Mutations in a minibinder against a DUF7344 protein

The target is a DUF7344 domain-containing protein from Natronolimnobius.

Target sequence: MNNQYGSIEDLEQATLDESIDDVLRLLAQPYVRTTIRTLYSRPDTTVEQIAVVTAGSVAVTDDHITTKEEFDEIQLHLYHATLPRLERYGWIDFDYEADTVTETGIPDPIYAFLGVDMDE

Starting binder sequence: MDYKELFKIAKKYVYELAEEFNLDEEEIFVIMGIISMTVNDKEEYDDPDEVASKAINYLVKFIGVDEELAKAIRKLLKKL

Backbone model:
Amino acid sequence: MNNQYGSIEDLEQATLDESIDDVLRLLAQPYVRTTIRTLYSRPDTTVEQIAVVTAGSVAVTDDHITTKEEFDEIQLHLYHATLPRLERYGWIDFDYEADTVTETGIPDPIYAFLGVDMDE
Amino acid sequence: MDYKELFKIAKKYVYELAEEFNLDEEEIFVIMGIISMTVNDKEEYDDPDEVASKAINYLVKFIGVDEELAKAIRKLLKKL
Repeated sequence: MNNQYGSIEDLEQATLDESIDDVLRLLAQPYVRTTIRTLYSRPDTTVEQIAVVTAGSVAVTDDHITTKEEFDEIQLHLYHATLPRLERYGWIDFDYEADTVTETGIPDPIYAFLGVDMDE
Repeated sequence: MDYKELFKIAKKYVYELAEEFNLDEEEIFVIMGIISMTVNDKEEYDDPDEVASKAINYLVKFIGVDEELAKAIRKLLKKL
């Protein structure tokens, strides 16, 4: 493996309290990946900012403009599934009333696994 | 009316701007997300200049873009 930062063994060490199967299942979700990547660049952000990044990622990936319905669905999914789940892992602080999201404990191997440029 | 063709042109231009202004992938995604929001707003509002201005203000608030980049994106939004 040429990736010196993103091995499954590194991920297992970083997530000792969690099943590796559950972590891999979590990271398989595109909305989770865009949320984590956004938090690397902006460790204090908002649900709206995450939703904009996610909509842009979907638009690029699916090669079409994200519709209003899709954008609304992204926001609902972030509020009710993605962000609460990440908070349960202890990785973020999600203030539902203020609509703020703060990175609080995402392990470096998670960022490396997702291909975030750790050198910058 | 062919949104697929317009999107491909817009995407290509944004990646060219990204190279010129040294934008990272998350910044590209923000811009592409704002393009999507702008297209959706145009269907609800009738003044393209006003919609483009709102989108640029939003862009500057969220990622703090160079004035020349903002001007280029504004031009793109008005064509869509």

Every structure and every change in binding described here is a computed prediction, with no measurement behind it.

1. E25K+S36F ranks far lower than the starting design, which remains the reference. In the reference, binder E25 forms a salt bridge with target R37, and binder S36 lies against target T66 and hydrogen-bonds to its backbone. The mutant cannot be placed reliably on the target, so its contacts are unknown. Lysine would set a positive charge opposite an arginine, and phenylalanine would replace a small hydrogen-bonding group with a bulky ring; either could be responsible.

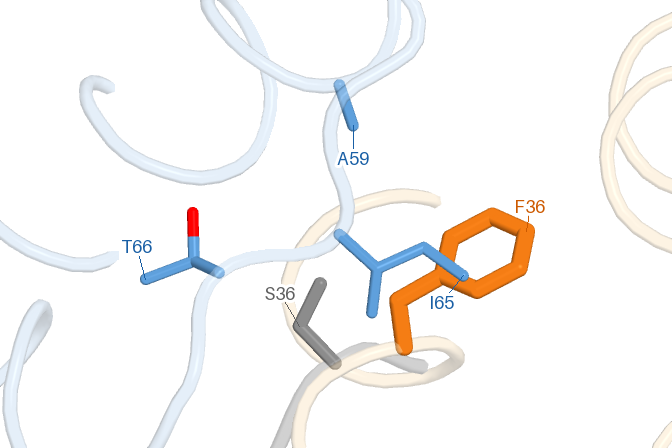
S36F beside target A59, I65 and T66, with the old side chain gray, the new one orange and the target's residues blue. Only one of the repeated predictions is pictured each time, with dashes for its possible hydrogen bonds; a bond that most other predictions lack is treated as absent in the text.

2. With V30M+V39I the design ranks higher and becomes the reference. In the binder's second helix, V30 only grazes the target's V52 and V53, whereas methionine packs against both and reaches Q49. Binder position 39 rests on target I65 before and after. Nearby, binder I34 picks up target V52, and binder S36 gains hydrogen bonds to the target's T66 and H64 backbone. The longer, flexible methionine probably fills a hydrophobic gap, though the two mutations are not tested apart.

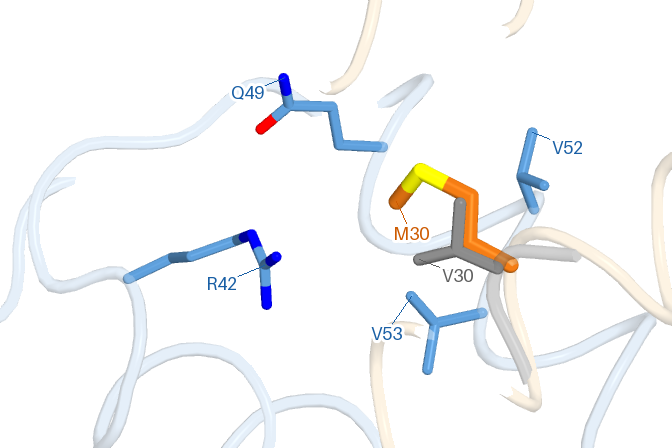
V30M with target R42, Q49, V52 and V53.

3. M37L+N40L ranks far lower. Binder M37 spans the target's V52, T66 and F71, of which the shorter, branched leucine keeps only F71. At position 40, leucine trades target T66 for the flanking I65 and T67, and binder S36 loses its newly gained hydrogen bonds. The pair appears to loosen the fit along this target loop, but neither mutation can be singled out.

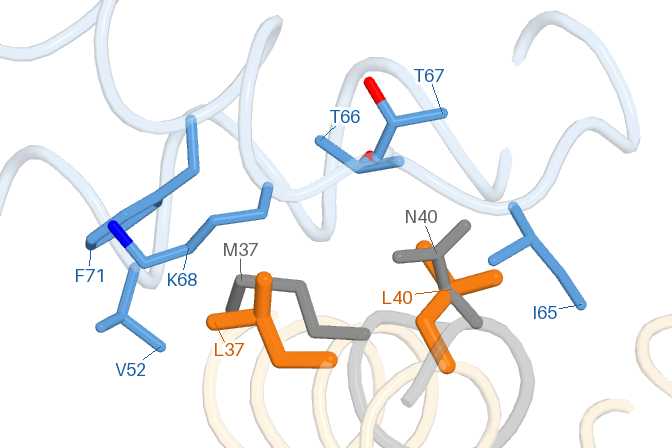
M37L+N40L among target V52, I65, T66, T67, K68 and F71.

4. The design carrying E27D+I39G ranks lower. Aspartate preserves the salt bridge from binder position 27 to target R42, while glycine gives up nearly all the packing of I39 on target I65. Binder Y3 comes into contact with that isoleucine, but binder I34 and N40 lose packing of their own. Glycine is the likelier cause, since it removes a hydrophobic side chain and also tends to destabilize a helix.

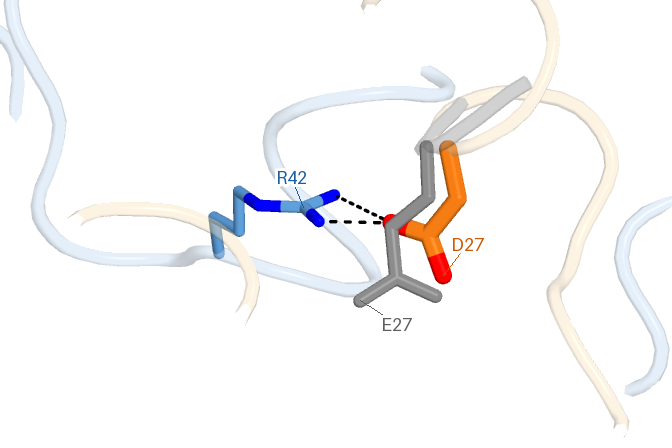
E27D next to target R42.

5. K8Q+E27K ranks lower than the reference. In the binder's first helix, K8 lies against target D63, and glutamine hydrogen-bonds to it instead. At position 27, the salt bridge to target R42 gives way to two positive charges close together, and binder E26 leaves target R37 to pair with R42. Charge repulsion is a reasonable explanation, although a cost from K8Q cannot be excluded.

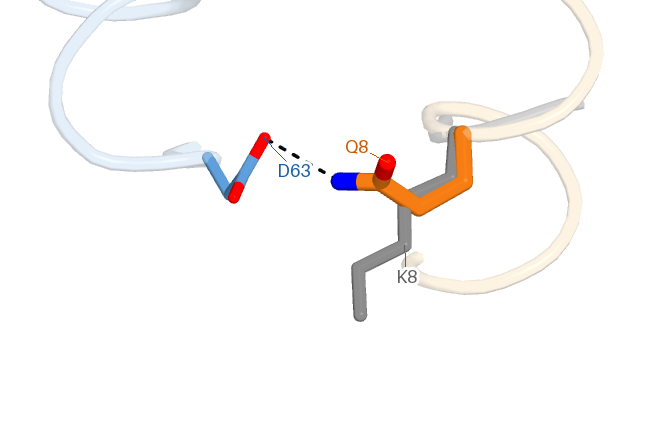
K8Q next to target D63.

6. Introducing F29Q+N40H gives a design that ranks far lower. The ring of binder F29 covers a patch of target helix formed by V53, G56, S57 and V60. Glutamine retains the glycine and serine but loses both valines, while histidine at binder position 40 shifts from target T66 to T67. A polar amide is probably a poor cover for this largely hydrophobic patch, and the histidine may add to the loss.

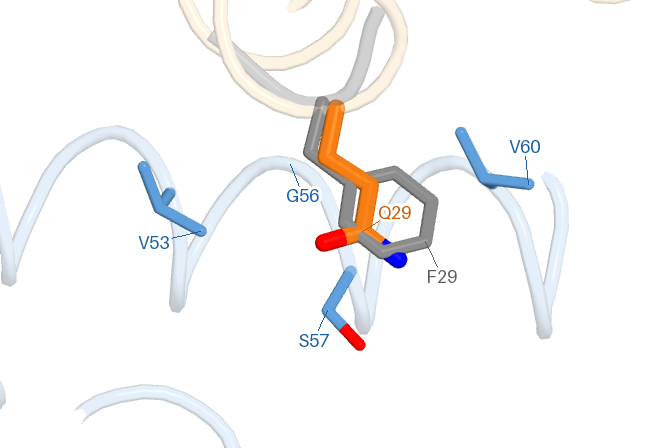
F29Q with target V53, G56, S57 and V60.

7. E26D+N40L ranks far lower. Binder E26 packs along the target's R37 and V53 and pairs its charge with R37. Aspartate, shorter by a methylene group, turns instead to target S41 for a hydrogen bond and R42 for a salt bridge. Binder L40 again meets target I65 and T67 in place of T66, and binder S36 loses its bond to the target's H64 backbone. The shorter reach, the disturbed loop contacts or both may matter.

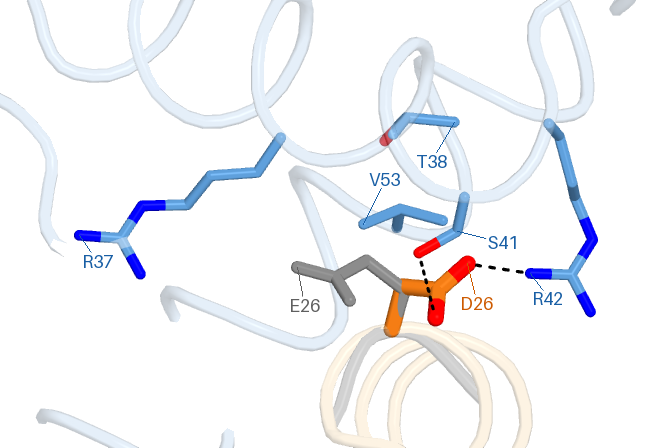
E26D among target R37, T38, S41, R42 and V53.

8. F7A+N40L ranks about level with the reference, which is kept. Alanine at binder position 7 loses target A59 but still touches D63 and I65. Binder L40 sits on target I65 and T67 as before, and binder Y3 joins it on I65. Leucine at 40 is thus not always accompanied by a penalty, which cautions against blaming it alone for designs 3 and 7. The contacts do not show whether these two mutations are each harmless or offset one another.

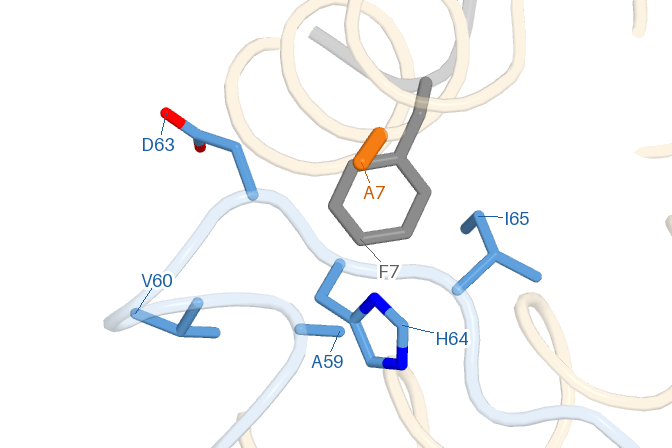
F7A with target A59, V60, D63, H64 and I65.

9. On its own, F29A ranks lower. Alanine still meets the target's V53, G56 and S57 but falls short of V60, and binder Y58 and F62 in the third helix also lose contacts. A glycine in a helix, such as target G56, leaves a shallow hollow between larger neighbors, which a flat ring presumably fills better than a methyl group.

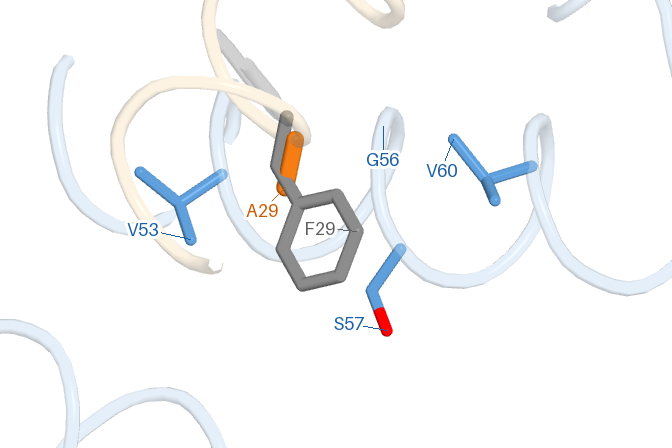
F29A beside target V53, G56, S57 and V60.

10. The pair M37Y+F62W ranks far lower. Tyrosine at 37 keeps target F71 and hydrogen-bonds to E48, but gives up V52 and T66. Tryptophan at 62 packs on the target's V52 as well as Q49, and its backbone hydrogen bond moves from target Q49 to R42. Binder S36 loses bonds to target H64 and T66, as in design 3, which also replaces M37. The larger rings may displace the binder enough to outweigh the contacts they add.

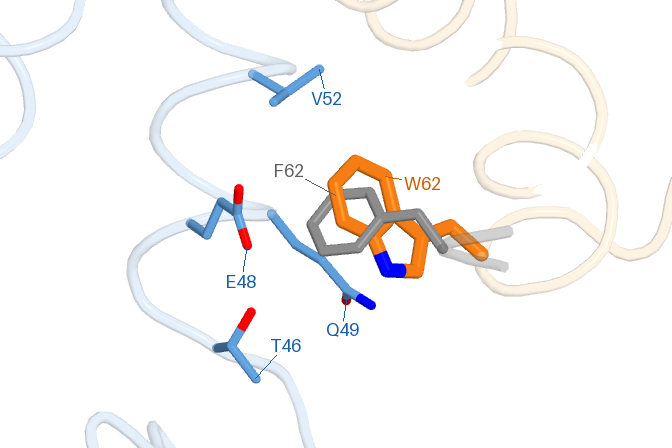
F62W with target T46, E48, Q49 and V52.

11. E27D alone ranks higher and is carried into the new reference. Either acid forms a salt bridge with target R42, so the visible difference lies in the surroundings: binder D24 now also pairs with that arginine, and binder F62 settles against target T38 and R42 while losing its backbone bond to Q49. The shorter side chain may let its neighbors gather around the arginine. This result also supports I39G as the source of the loss in design 4.

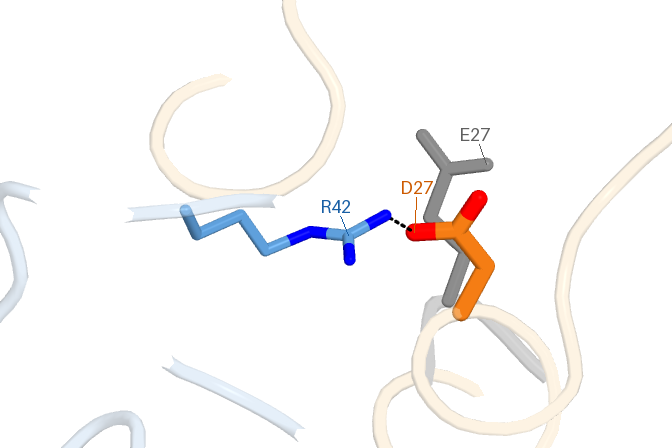
E27D and target R42.

12. With K8L+E26V the design ranks lower. Leucine lies against target D63 as lysine does, but offers the acid no opposite charge. Valine at 26 keeps the packing on target R37, T38 and V53 and adds S41, yet cannot form the salt bridge to R37. Binder D24 also loses its bridge to target R42. Nonpolar contact seems an inadequate substitute for charge pairing at these sites.

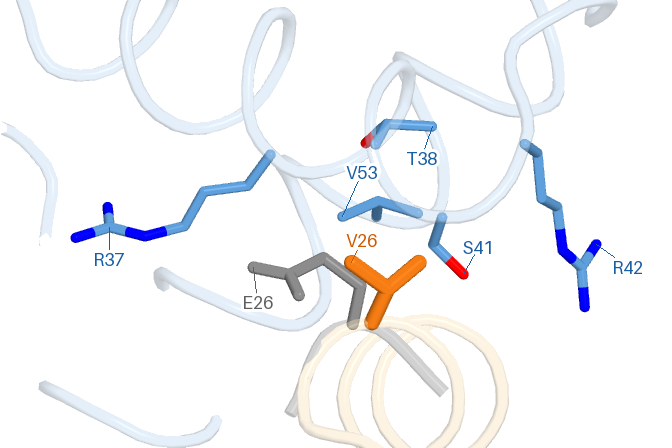
E26V among target R37, T38, S41, R42 and V53.

13. F29M ranks lower. Methionine touches the same target residues as phenylalanine, namely V53, G56, S57 and V60, while binder F7 replaces binder Y15 against target V60. The contacts therefore do little to explain the result. Taken with the glutamine and alanine variants, it suggests that the patch favors the broad, rigid face of a ring and that hydrophobicity alone is insufficient.

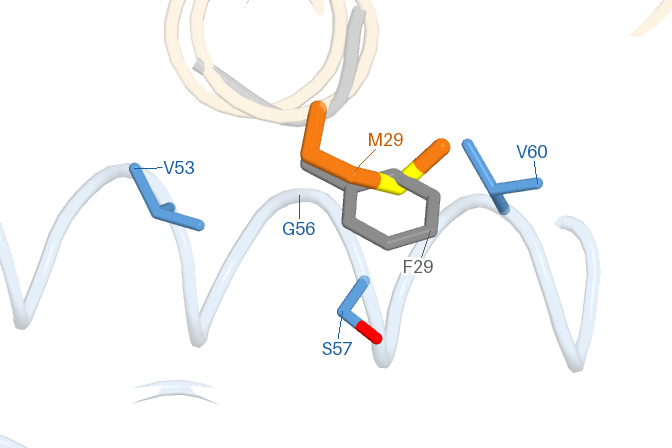
F29M against target V53, G56, S57 and V60.

14. The binder loop mutation I63M ranks lower. I63 has no persistent contact with the target, and methionine merely brushes target R42. Meanwhile binder D24 loses its salt bridge to that arginine, and binder F62 leaves target T38 and R42 and picks up E48. The cost may be indirect, arising from disturbance of the arrangement gained in design 11.

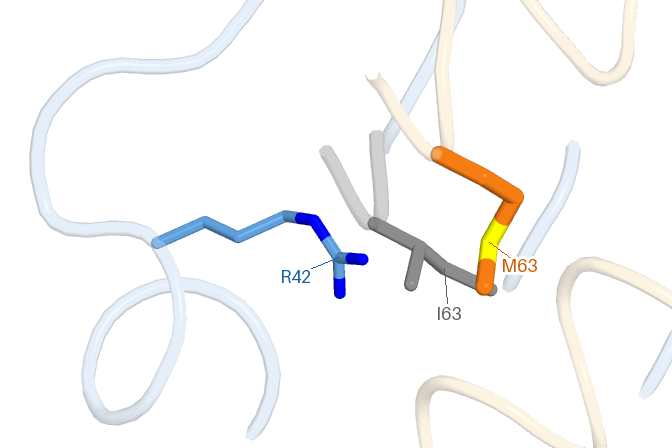
I63M near target R42.

15. M30L+F62Y ranks lower than the reference. Leucine at 30 holds the target's V52 and V53 but does not reach Q49. Binder F62 packs against target T38, R42, Q49 and V53, whereas tyrosine makes only a hydrogen bond from its backbone to Q49. Both mutations thin the packing in the same region, perhaps because leucine is too short and the tyrosine hydroxyl is awkward to bury.

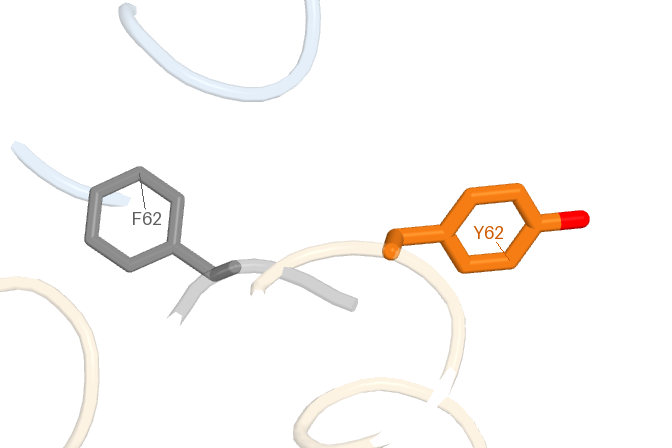
F62Y, with the old binder superimposed on the new pose and no target residue near enough to draw.

16. Combining K4M+G33F gives a design that ranks higher and takes over as the reference. Binder G33, lacking a side chain, scarcely meets the target's V52 and G56; phenylalanine reaches across to pack on target V52, A55 and F71. Methionine at 4 keeps target D63 and adds I65. Binder S36 exchanges some hydrogen bonding for packing, and binder M37 gives up target V52. Filling the space beside position 33 is a plausible source of the gain, though K4M may share in it.

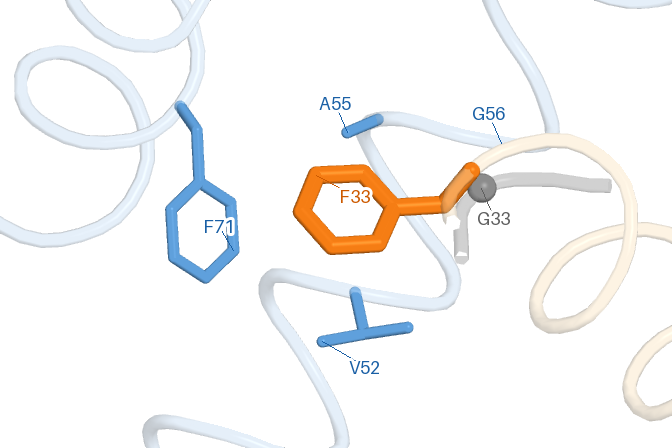
G33F with target V52, A55, G56 and F71.

17. E26Y+M30H ranks lower. Tyrosine spreads over the target's T38, S41, R42 and V53 but forfeits the glutamate's salt bridge to R37. Histidine keeps target Q49 and V52 and loses V53. Both new side chains hydrogen-bond to target Q49, as does binder Y58, which abandons target E48. These bonds apparently fail to repay the lost charge pairing and hydrophobic cover.

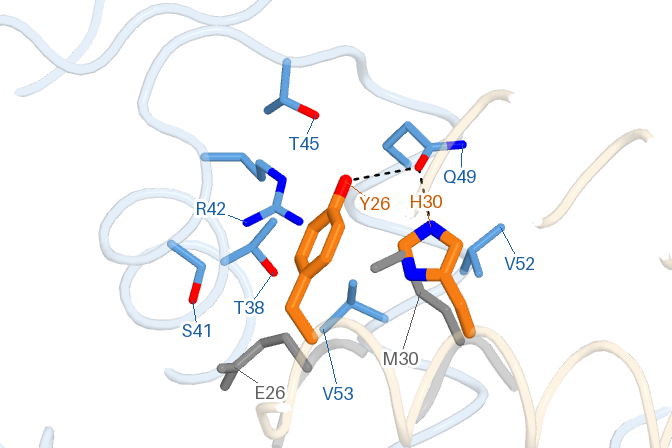
E26Y+M30H among target T38, S41, R42, T45, Q49, V52 and V53.

18. With D24Y the design ranks lower. From the loop before the binder's second helix, D24 hydrogen-bonds to target S41 and forms a salt bridge with target R42. Tyrosine only leans on the serine. With no other contact changing, the loss of these polar interactions is the simplest explanation.

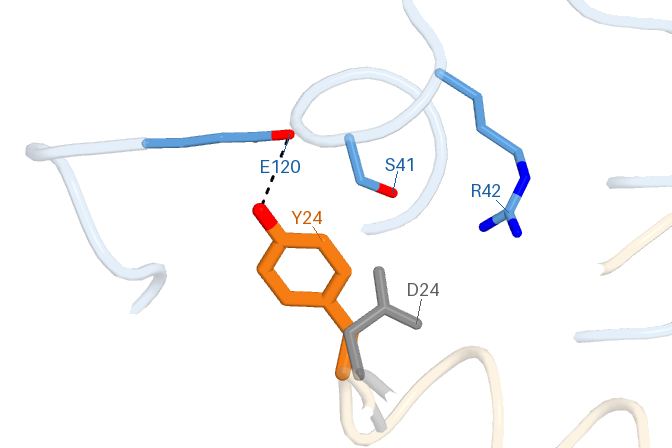
D24Y with target S41, R42 and E120.

19. D24Q+Y58R ranks lower. Neutral glutamine loses the aspartate's links to target S41 and R42, and arginine loses the tyrosine's hydrogen bond and packing with target E48. Neither new residue keeps a lasting contact with the target. Arginine might be expected to pair with E48, but opposite charge seems insufficient without suitable geometry. Either mutation could account for the drop.

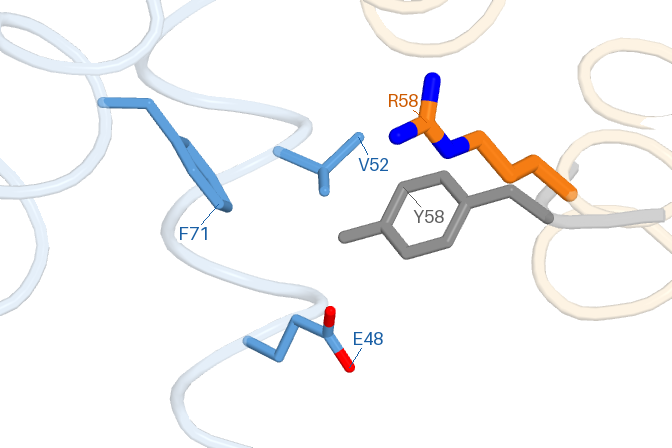
Y58R with target E48, V52 and F71.

The best design overall is design 16, which carries K4M+E27D+V30M+G33F+V39I. It ranks far higher than the starting binder, and its interface is predicted with confidence.

Final binder sequence: MDYMELFKIAKKYVYELAEEFNLDEEDIFMIMFIISMTINDKEEYDDPDEVASKAINYLVKFIGVDEELAKAIRKLLKKL

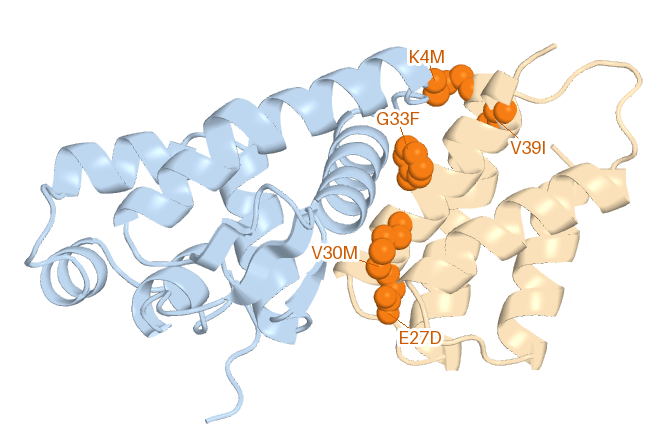
The whole final complex, with the target pale blue, the binder pale orange and the side chains that differ from the start as orange spheres.

The predictions favor a binder whose second helix lays large hydrophobic side chains along the target helix running from Q49 to V60. Phenylalanine at 29 covers the hollow at target G56, methionine at 30 reaches target Q49, V52 and V53, and phenylalanine at 33 spans target V52, A55 and F71. The case for F29 rests on single mutations, whereas M30 and F33 each arrive with a partner. Along the target loop from D63 to T67, the favored binder sets M4, F7 and I39 around I65, keeps a flexible M37, and uses the small polar S36 and N40 to bond to the T66 backbone.

Around this core, the predictions favor complementary polar groups: binder E25 and E26 for target R37, the shorter D24 and D27 for target R42, K11 for target D63, and Y58 and K61 for target E48, with binder F62 packed alongside. They disfavor designs that neutralize or reverse those acids, replace the ring at 29, or strip position 39 to glycine. Added bulk fares well where the binder leaves room, as at 30 and 33, and poorly in the designs that put larger rings at the already engaged positions 36, 37 and 62.